# A minibinder on the helical face of TsaB

The surface that the binder comes to cover is built mainly from helices and mixes nonpolar, polar and charged side chains. It belongs to a Bacteroidota TsaB, the dimerization subunit of the tRNA threonylcarbamoyltransferase complex.

Target sequence: MALILSLETSASSCAVALHHEKALVSTLEVNEPQAHASKLASLIHDVFKESGFHIRQLNAVAVSAGPGSYTGLRIGTSTAKGICYAYNIPLIAVNTLDVLAVSFLEQHDGKKGLLCPMIDAKRMEVYCQVMDSGLNIVQAVEAKVVDETSFSELLKDHEMFFFGDGAAKCSAVITHSNAVFVDHIRPEASMLGRMASEKFEKKEFEDLVAFTPFYLKDFVAKKAGSVF

Starting minibinder, 83 residues: MSDDFDYEDSKEYLRFYLKLMKEGQEQYGDETVEQIMKVILDKFGPKNYEILLKLLKEIEDEDPELKEVVKLMKKKVEEAIKE

The predicted pose of the binder on its target:
């Protein structure tokens, strides 16, 4: 009977979810332009208070592994590691693009076609992958400079759904009639927790010492020196 | 943006870690505490160690129950500064 805390901090929002035996028990979110560590700590306290579970009952902590915001991923990862060390429990990581895809399907059940979750990588670059509606990988995660010919082979034969914070800028460039841009899809902590519950059963745990999320690599280097 | 350093945000986050250190020390002993201290040092980075010492003093004054783990963390920061 697994109790799993999930921390979704890869996007502009800061969200937590608590799952027990794979069922969502409580979820809380703060949507602010600048997600902060103090907000995350408060959400964790409140989700346990609301649920009636004690943090000592945790069996694992899950995080979005990225790609995503450097600041958000660093906060989520370090918070999760601290909890895992304090209670001697495993860390679970889930790719943010996978969380986005599951979040899309939760809101748009029954859609047929290919899924393309997209995370903004600045300029006309995105981190994306292509999946079928069963979540099988069609094109693996990559950093892609998007232009009018992007995805053209897939778009010939498939309706494709583009979503995530990288998608809006692509809509001006990808104009194929099979391309559908869906607003307001964000990685949901509740979906992260469902995926984490599955990984827990399979004992798919991270190396707590070595784990590092997938930062926006070039952004981190350029932020240290200048804005590119 | 810089490392998103915000004094009050960092203080509240540090308080959270210190509570985790206290909990971990009580349940699992000093090895767990050592790992949490490494997470704290990594989060702040060397350029912020003097600020970290200031925050630790403030938290010690505000939360006496954390005094033991604050002492451990201060020692760890001071050792890291000497490197």
């Amino acid at each position: 009977m697994a109790l799993i805390l999930s921390l979704e901090t890869s996007a502009s929002s800061c969200a937590v979810a608590l799952h027990h035996e794979k069922a969502l028990v409580s979820t809380l979110e703060v949507n602010e332009p600048q997600a902060h560590a103090s907000k995350l700590a408060s959400l964790i306290h409140d989700v346990f208070k609301e649920s009636g579970f004690h943090i000592r009952q945790l069996n694992a902590v899950a995080v979005s592994a990225g790609p995503g915001s450097y600041t958000g991923l660093r906060i989520g990862t370090s918070t999760a590691k601290g909890i895992c060390y304090a209670y001697n429990i495993p860390l679970i990581a889930v790719n943010t693009l996978d969380v986005l895809a599951v979040s899309f399907l939760e809101q748009h059940d029954g859609k047929k076609g290919l899924l393309c979750p997209m995370i903004d990588a600045k300029r006309m670059e995105v981190y994306c992958q292509v999946m079928d509606s069963g979540l099988n990988i069609v094109q693996a995660v990559e950093a892609k400079v998007v232009d009018e010919t992007s995805f053209s082979e897939l778009l010939k034969d498939h309706e494709m759904f583009f979503f995530g914070d990288g998608a809006a800028k692509c809509s001006a460039v990808i104009t194929h009639s099979n391309a559908v841009f869906v607003d307001h899809i964000r990685p949901e902590a509740s979906m992260l927790g469902r995926m984490a519950s599955e990984k827990f059963e399979k004992k798919e745990f991270e190396d707590l010492v070595a784990f590092t999320p997938f930062y926006l690599k070039d952004f981190v280097a350029k932020k240290a020196g200048s804005v590119f | 943006m810089s490392d998103d350093f915000d004094y009050e945000d960092s203080k509240e986050y540090l308080r959270f870690y210190l509570k985790l250190m206290k909990e971990g020390q009580e349940q699992y002993g000093d090895e767990t505490v050592e790992q949490i201290m490494k997470v704290i040092l990594d989060k702040f980075g060397p350029k912020n160690y003097e600020i970290l010492l200031k925050l630790l003093k403030e938290i010690e004054d505000e939360d006496p129950e954390l005094k033991e783990v604050v002492k451990l963390m201060k020692k760890k920061v001071e050792e890291a500064i000497k490197e």

All structures and effects on binding are computational judgments of a predicted interface, not measurements. Each step makes one or more substitutions in the baseline, the best design so far, and is compared with it.

Step 1. The D4N variant is predicted to bind the target worse than the starting design. The substitution removes a negative charge from the binder's N-terminal loop. Neither design can be placed reliably on the target, so contacts offer no explanation.

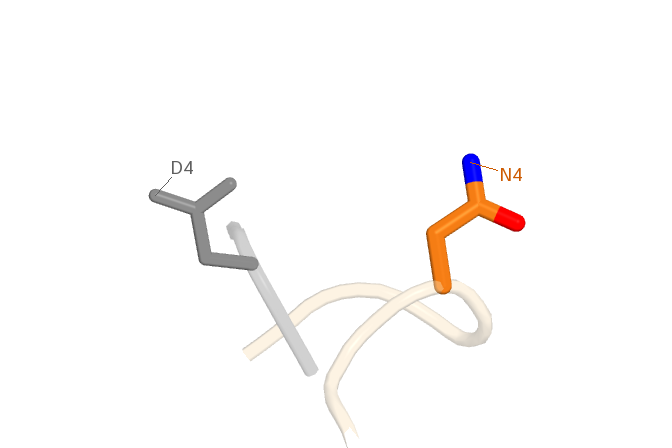
D4N in superimposed binders, with the old side chain gray and the new one orange; target residues, blue in other close-ups, are too distant to be drawn. Throughout, dashed lines are the polar contacts of just the one model drawn; the description keeps to bonds found in a majority of the models.

Step 2. Carrying D3Y, the modelled complex appears less stable than the baseline. An aromatic ring replaces a neighboring carboxylate in the same loop, but the binder's position remains uncertain, as does the cause of the loss. The starting design stays.

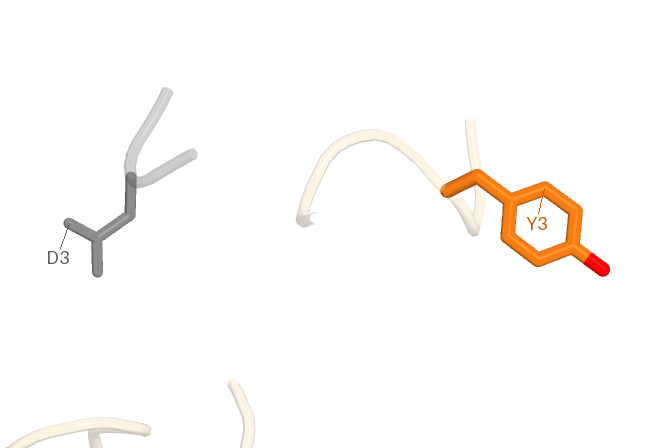
D3Y in superimposed binders, with no target residue near enough to be drawn.

Step 3. In this model, K43L appears to leave the binder far better at binding the target. The binder now takes a definite position, with the backbone of Leu43, in helix 2, hydrogen-bonded to target Arg74. That bond does not itself require leucine, so the gain may come from removing a positive charge that would repel the arginine. K43L enters the baseline.

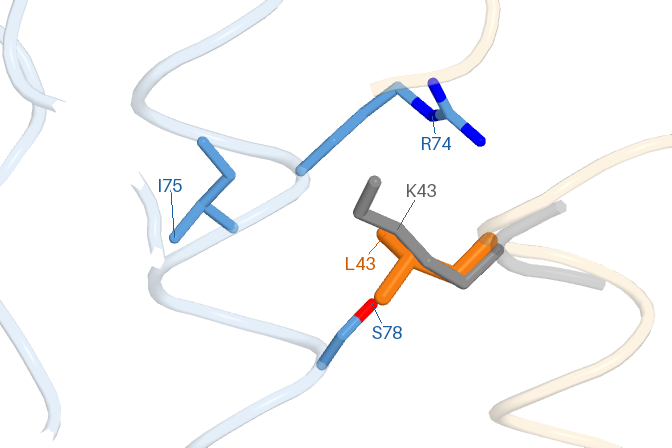
K43L beside target Arg74, Ile75 and Ser78.

Step 4. The combination of D9E, L20D and E23D is predicted to reduce affinity greatly, and is dropped. In the baseline, binder Asp9 hydrogen-bonds to target Ala37 and Ser38, binder Leu20 rests on target Gly82, Ile83 and Ala86, and binder Glu23 forms a salt bridge with target Arg56. With these helix 1 residues replaced, no dependable binding arrangement remains. The cost of burying a carboxylate on the nonpolar patch makes L20D a likely cause, though it is not tested alone.

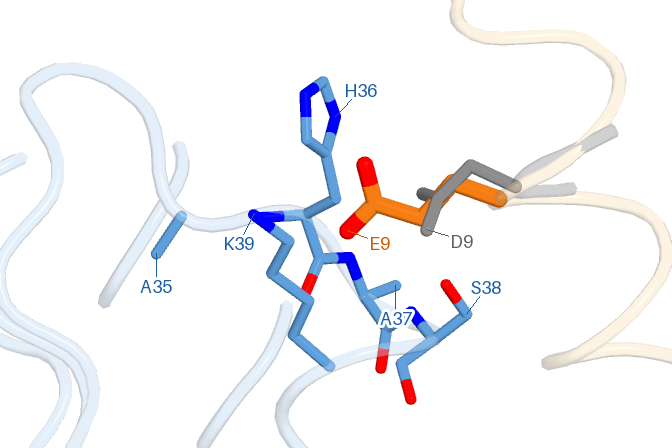
D9E, superimposed on the baseline complex, beside target residues Ala35 to Lys39.

Step 5. The E23D variant probably binds the target better, by this prediction, and becomes the baseline. The shorter Asp23 keeps the salt bridge to target Arg56 and the packing against target Tyr87, and adds a hydrogen bond to that tyrosine. Binder Leu20 now reaches Tyr87 too, while binder Thr32 moves from target Tyr85 to Ala86. A shorter acid may let the helix settle closer. E23D alone therefore does not account for the loss in step 4.

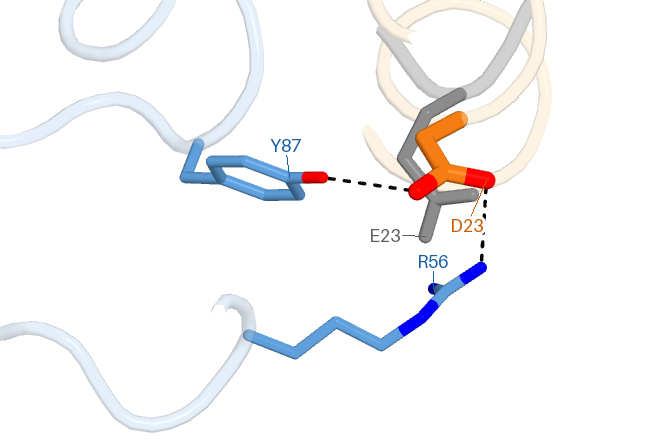
E23D with target Arg56 and Tyr87.

Step 6. Carrying M1S and Q35P, the computed complex appears more stable than the baseline, and both substitutions are kept. Binder residue 1 only grazes the target in either form, and Pro35 in helix 2 lies against target Tyr85 as the glutamine does. Elsewhere, binder Asp4 gains a backbone hydrogen bond to target Thr71 and binder Phe5 settles on target Ala37 and Ile75, while binder Asp9 loses its bonds to the target backbone. Neither substitution can be credited separately.

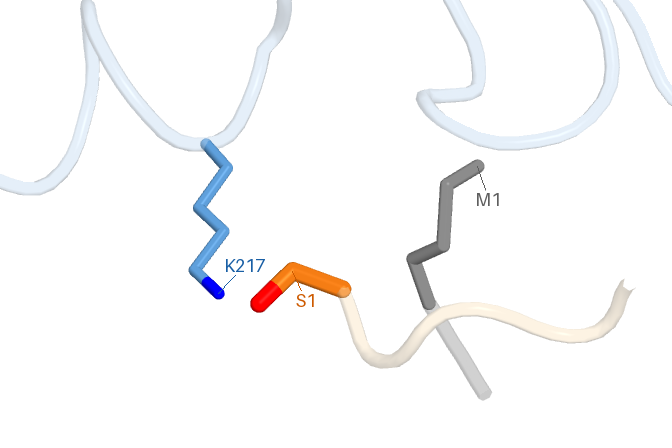
M1S in superimposed binders, near target Lys217.

Step 7. In this model, L20M appears to leave the binder far worse at binding the target. Leu20 touches target Gly82, Ile83, Ala86 and Tyr87, whereas methionine meets only the first two. Binder Phe16, Tyr17 and Val39 also lose packing contacts. Since both side chains are nonpolar, the branched shape of leucine seems to matter. Leu20 stays.

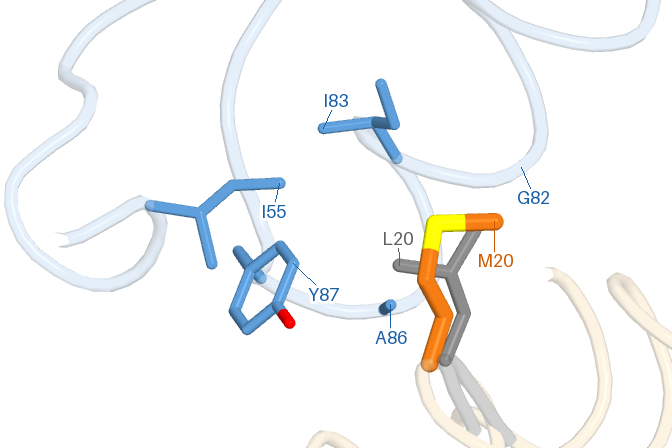
L20M among target Ile55, Gly82, Ile83, Ala86 and Tyr87.

Step 8. Together, D4S, F16M and Y17N are predicted to reduce affinity relative to the baseline. Ser4 loses the bond to target Thr71, and Met16 keeps target Ala41 and Thr79 but gives up Ile83. Where Tyr17 hydrogen-bonds to the backbone of target Ser78 and Thr79, Asn17 merely brushes Gly82. The binder shifts, perhaps because two rings no longer fill the interface, and new hydrogen bonds elsewhere do not appear to compensate. The set is discarded.

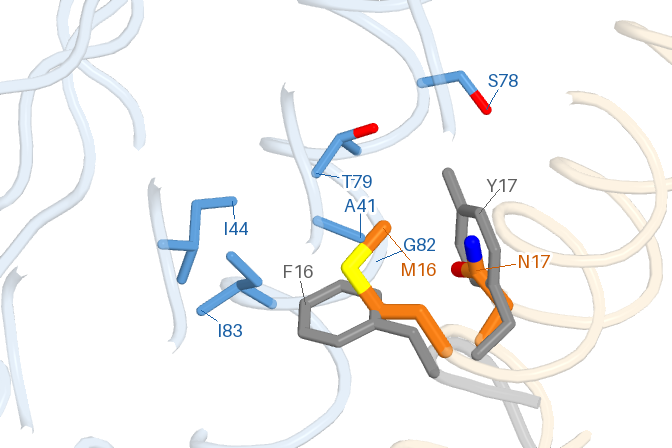
F16M and Y17N facing target Ala41, Ser78, Thr79, Gly82 and Ile83.

Step 9. The E12K variant is expected to bind the target far worse, and is not kept. Lys12 makes fuller contact with target Ser38 than Glu12 does, while binder Asp4 and Phe5 lose their contacts from step 6. Reversing the charge may be unfavorable near target Lys39, but the contacts alone do not explain so large a loss.

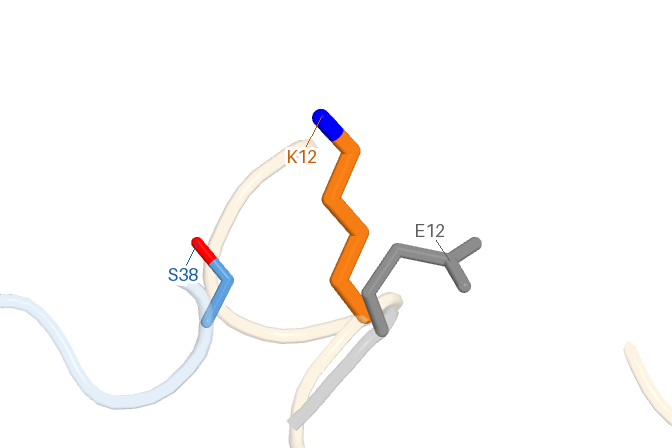
E12K next to target Ser38.

Step 10. Carrying L20Y, the predicted complex appears far less stable than the baseline. Tyrosine retains target Ile83 and Tyr87 and reaches Ile55, but leaves Gly82 and Ala86. The contacts of binder Asp4 and Phe5 are again lost. The ring is plausibly too bulky to sit where leucine does, and Leu20 is retained.

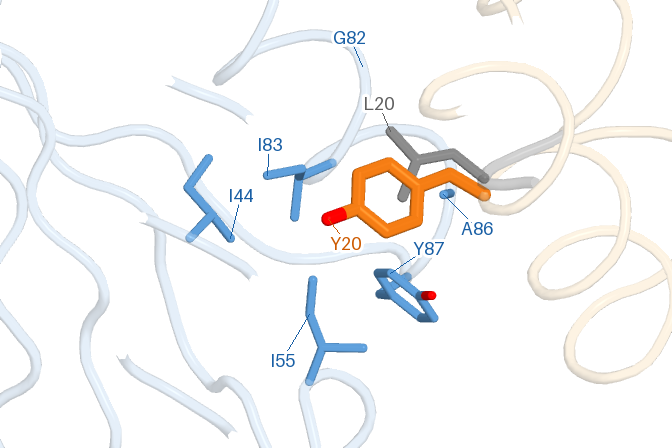
L20Y among target Ile44, Ile55, Gly82, Ile83, Ala86 and Tyr87.

Step 11. In this model, F5Y, Y13W and F16Y appear to leave the binder worse at binding the target. Tyr5 has no lasting contact in place of the packing by Phe5. Trp13 keeps a hydrogen bond to target Thr79 but loses the one to the backbone of Ile75, and Tyr16 holds only target Ala41, losing Thr79 and Ile83. The binder shifts, and its Leu20 slips off target Ala86. The larger side chains may fit less well, though their effects cannot be separated. None is kept.

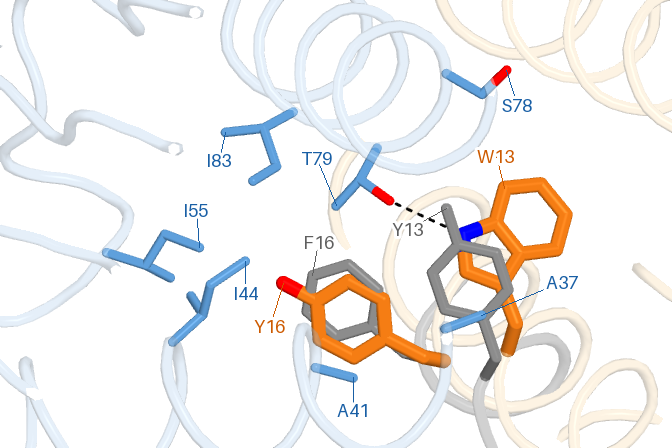
Y13W and F16Y against target Ala37, Ala41, Ser78, Thr79 and Ile83.

Step 12. The combination of Y17F, L18I and T32P is predicted to enhance affinity, and becomes the baseline. Phe17 gives up the tyrosine's hydrogen bonds and lies across target Ser78 and Gly82, where the glycine leaves room for a ring. Binder residue 18 makes no persistent contact in either form, and residue 32 only skims the target. Binder Asp9 regains hydrogen bonds to target Ala37 and Ser38 as binder Asp4 and Phe5 let go, so those loop contacts seem dispensable. The packing of Phe17 is a plausible but unproven source of the gain.

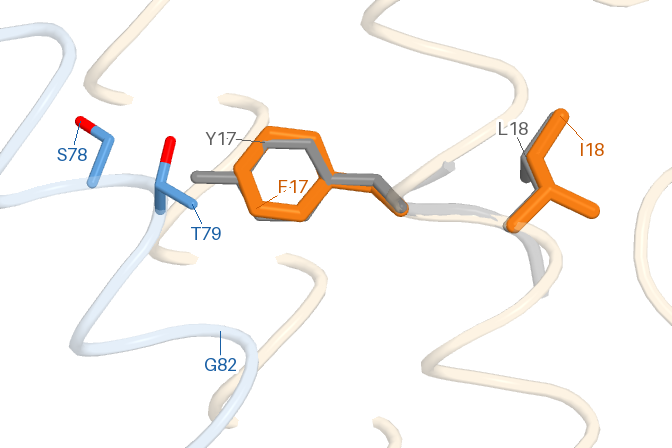
Y17F and L18I with target Ser78, Thr79 and Gly82.

Step 13. The variant with D6Q, F17V and P35K is predicted to bind the target worse, and is set aside. Binder residue 6 stays marginal, and Lys35 preserves the contact with target Tyr85. Val17, however, no longer meets target Ser78 and Gly82, and binder Asp9 loses its hydrogen bonds, although binder Phe5 returns to the surface. Valine may be too short here, as asparagine may be in step 8.

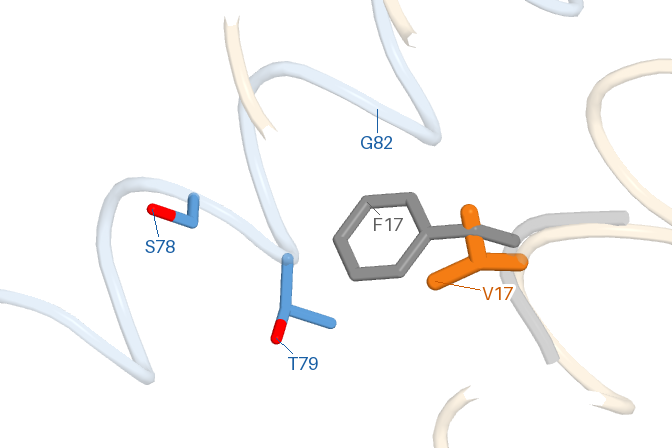
F17V opposite target Ser78, Thr79 and Gly82.

Step 14. Carrying Q27K and I51T, the modelled complex appears about as stable as the baseline, which stands. Lys27 loses only a glancing contact with target Arg56, and binder residue 51, in helix 3, has no regular partner on the target before or after. Little changes at the interface.

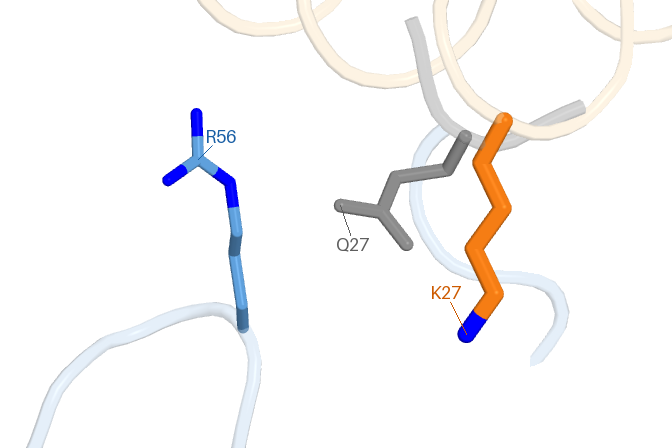
Q27K near target Arg56.

Step 15. In this model, F16L, Q27R and E83Q appear to leave the binder no better or worse at binding the target, and the baseline is unchanged. Leu16 keeps target Ala41 but loses Thr79 and Ile83, Arg27 gains a hydrogen bond to the backbone of target Arg56, and binder residue 83 stays unengaged. Binder Asp9 loses its hydrogen bonds while binder Phe5 and Tyr13 gain packing on target Ile75. The gains and losses may cancel.

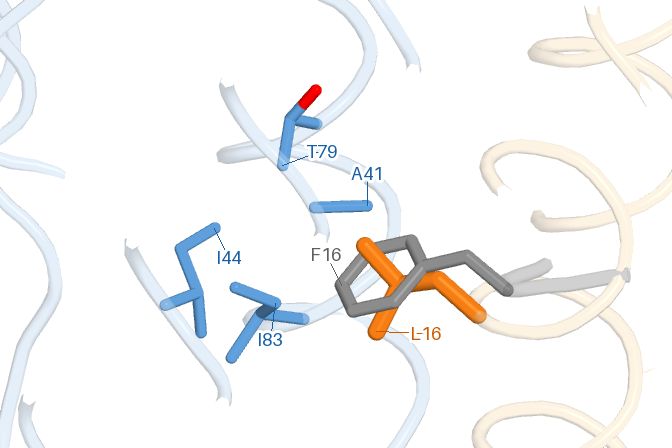
F16L with target Ala41, Ile44, Thr79 and Ile83.

The best design overall comes from step 12. It carries M1S, Y17F, L18I, E23D, T32P, Q35P and K43L, has a confidently modelled interface, and is predicted to bind far better than the start.

Final sequence: SSDDFDYEDSKEYLRFFIKLMKDGQEQYGDEPVEPIMKVILDLFGPKNYEILLKLLKEIEDEDPELKEVVKLMKKKVEEAIKE

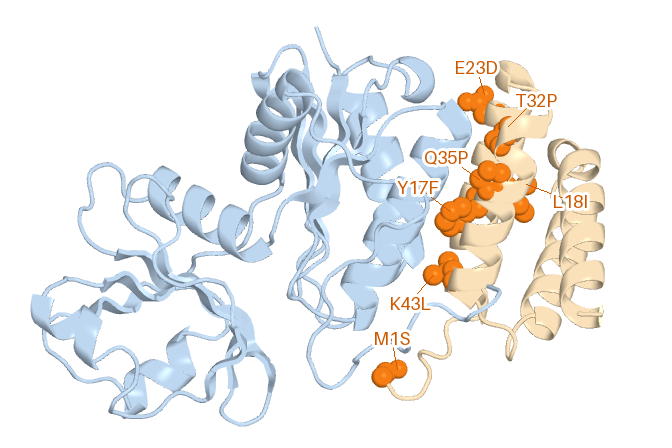
The final complex, with the target pale blue, the binder pale orange and the side chains that differ from the start as orange spheres.

The predictions favor a binder whose first helix lays Phe16, Phe17 and Leu20 along the target helix from Ser78 to Tyr87. Leucine at position 20 is a clear preference. A phenyl ring appears to suit position 17, although it is tested only alongside other substitutions, and position 16 tolerates leucine in at least one combination. Polar groups flank this core. At one end, binder Asp9 bonds to target Ala37 and Ser38, and binder Tyr13 to target Ile75 and Thr79. At the other, binder Asp23 and Glu26 pair with target Arg56, with the shorter acid preferred at 23, and binder Tyr28 bonds to the backbone of target Tyr87.

On helix 2, the favored design covers target Tyr85 with nonpolar Pro35, Ile36 and Val39, bonds to target Arg74 through the backbone of Asp42, and sets Leu43 against target Arg74 and Ser78. The predictions weigh most clearly against lysine at binder positions 12 and 43 and methionine or tyrosine at 20. With less certainty, they also disfavor an acid at 20, small side chains at 17 and enlarged aromatics at 13 and 16.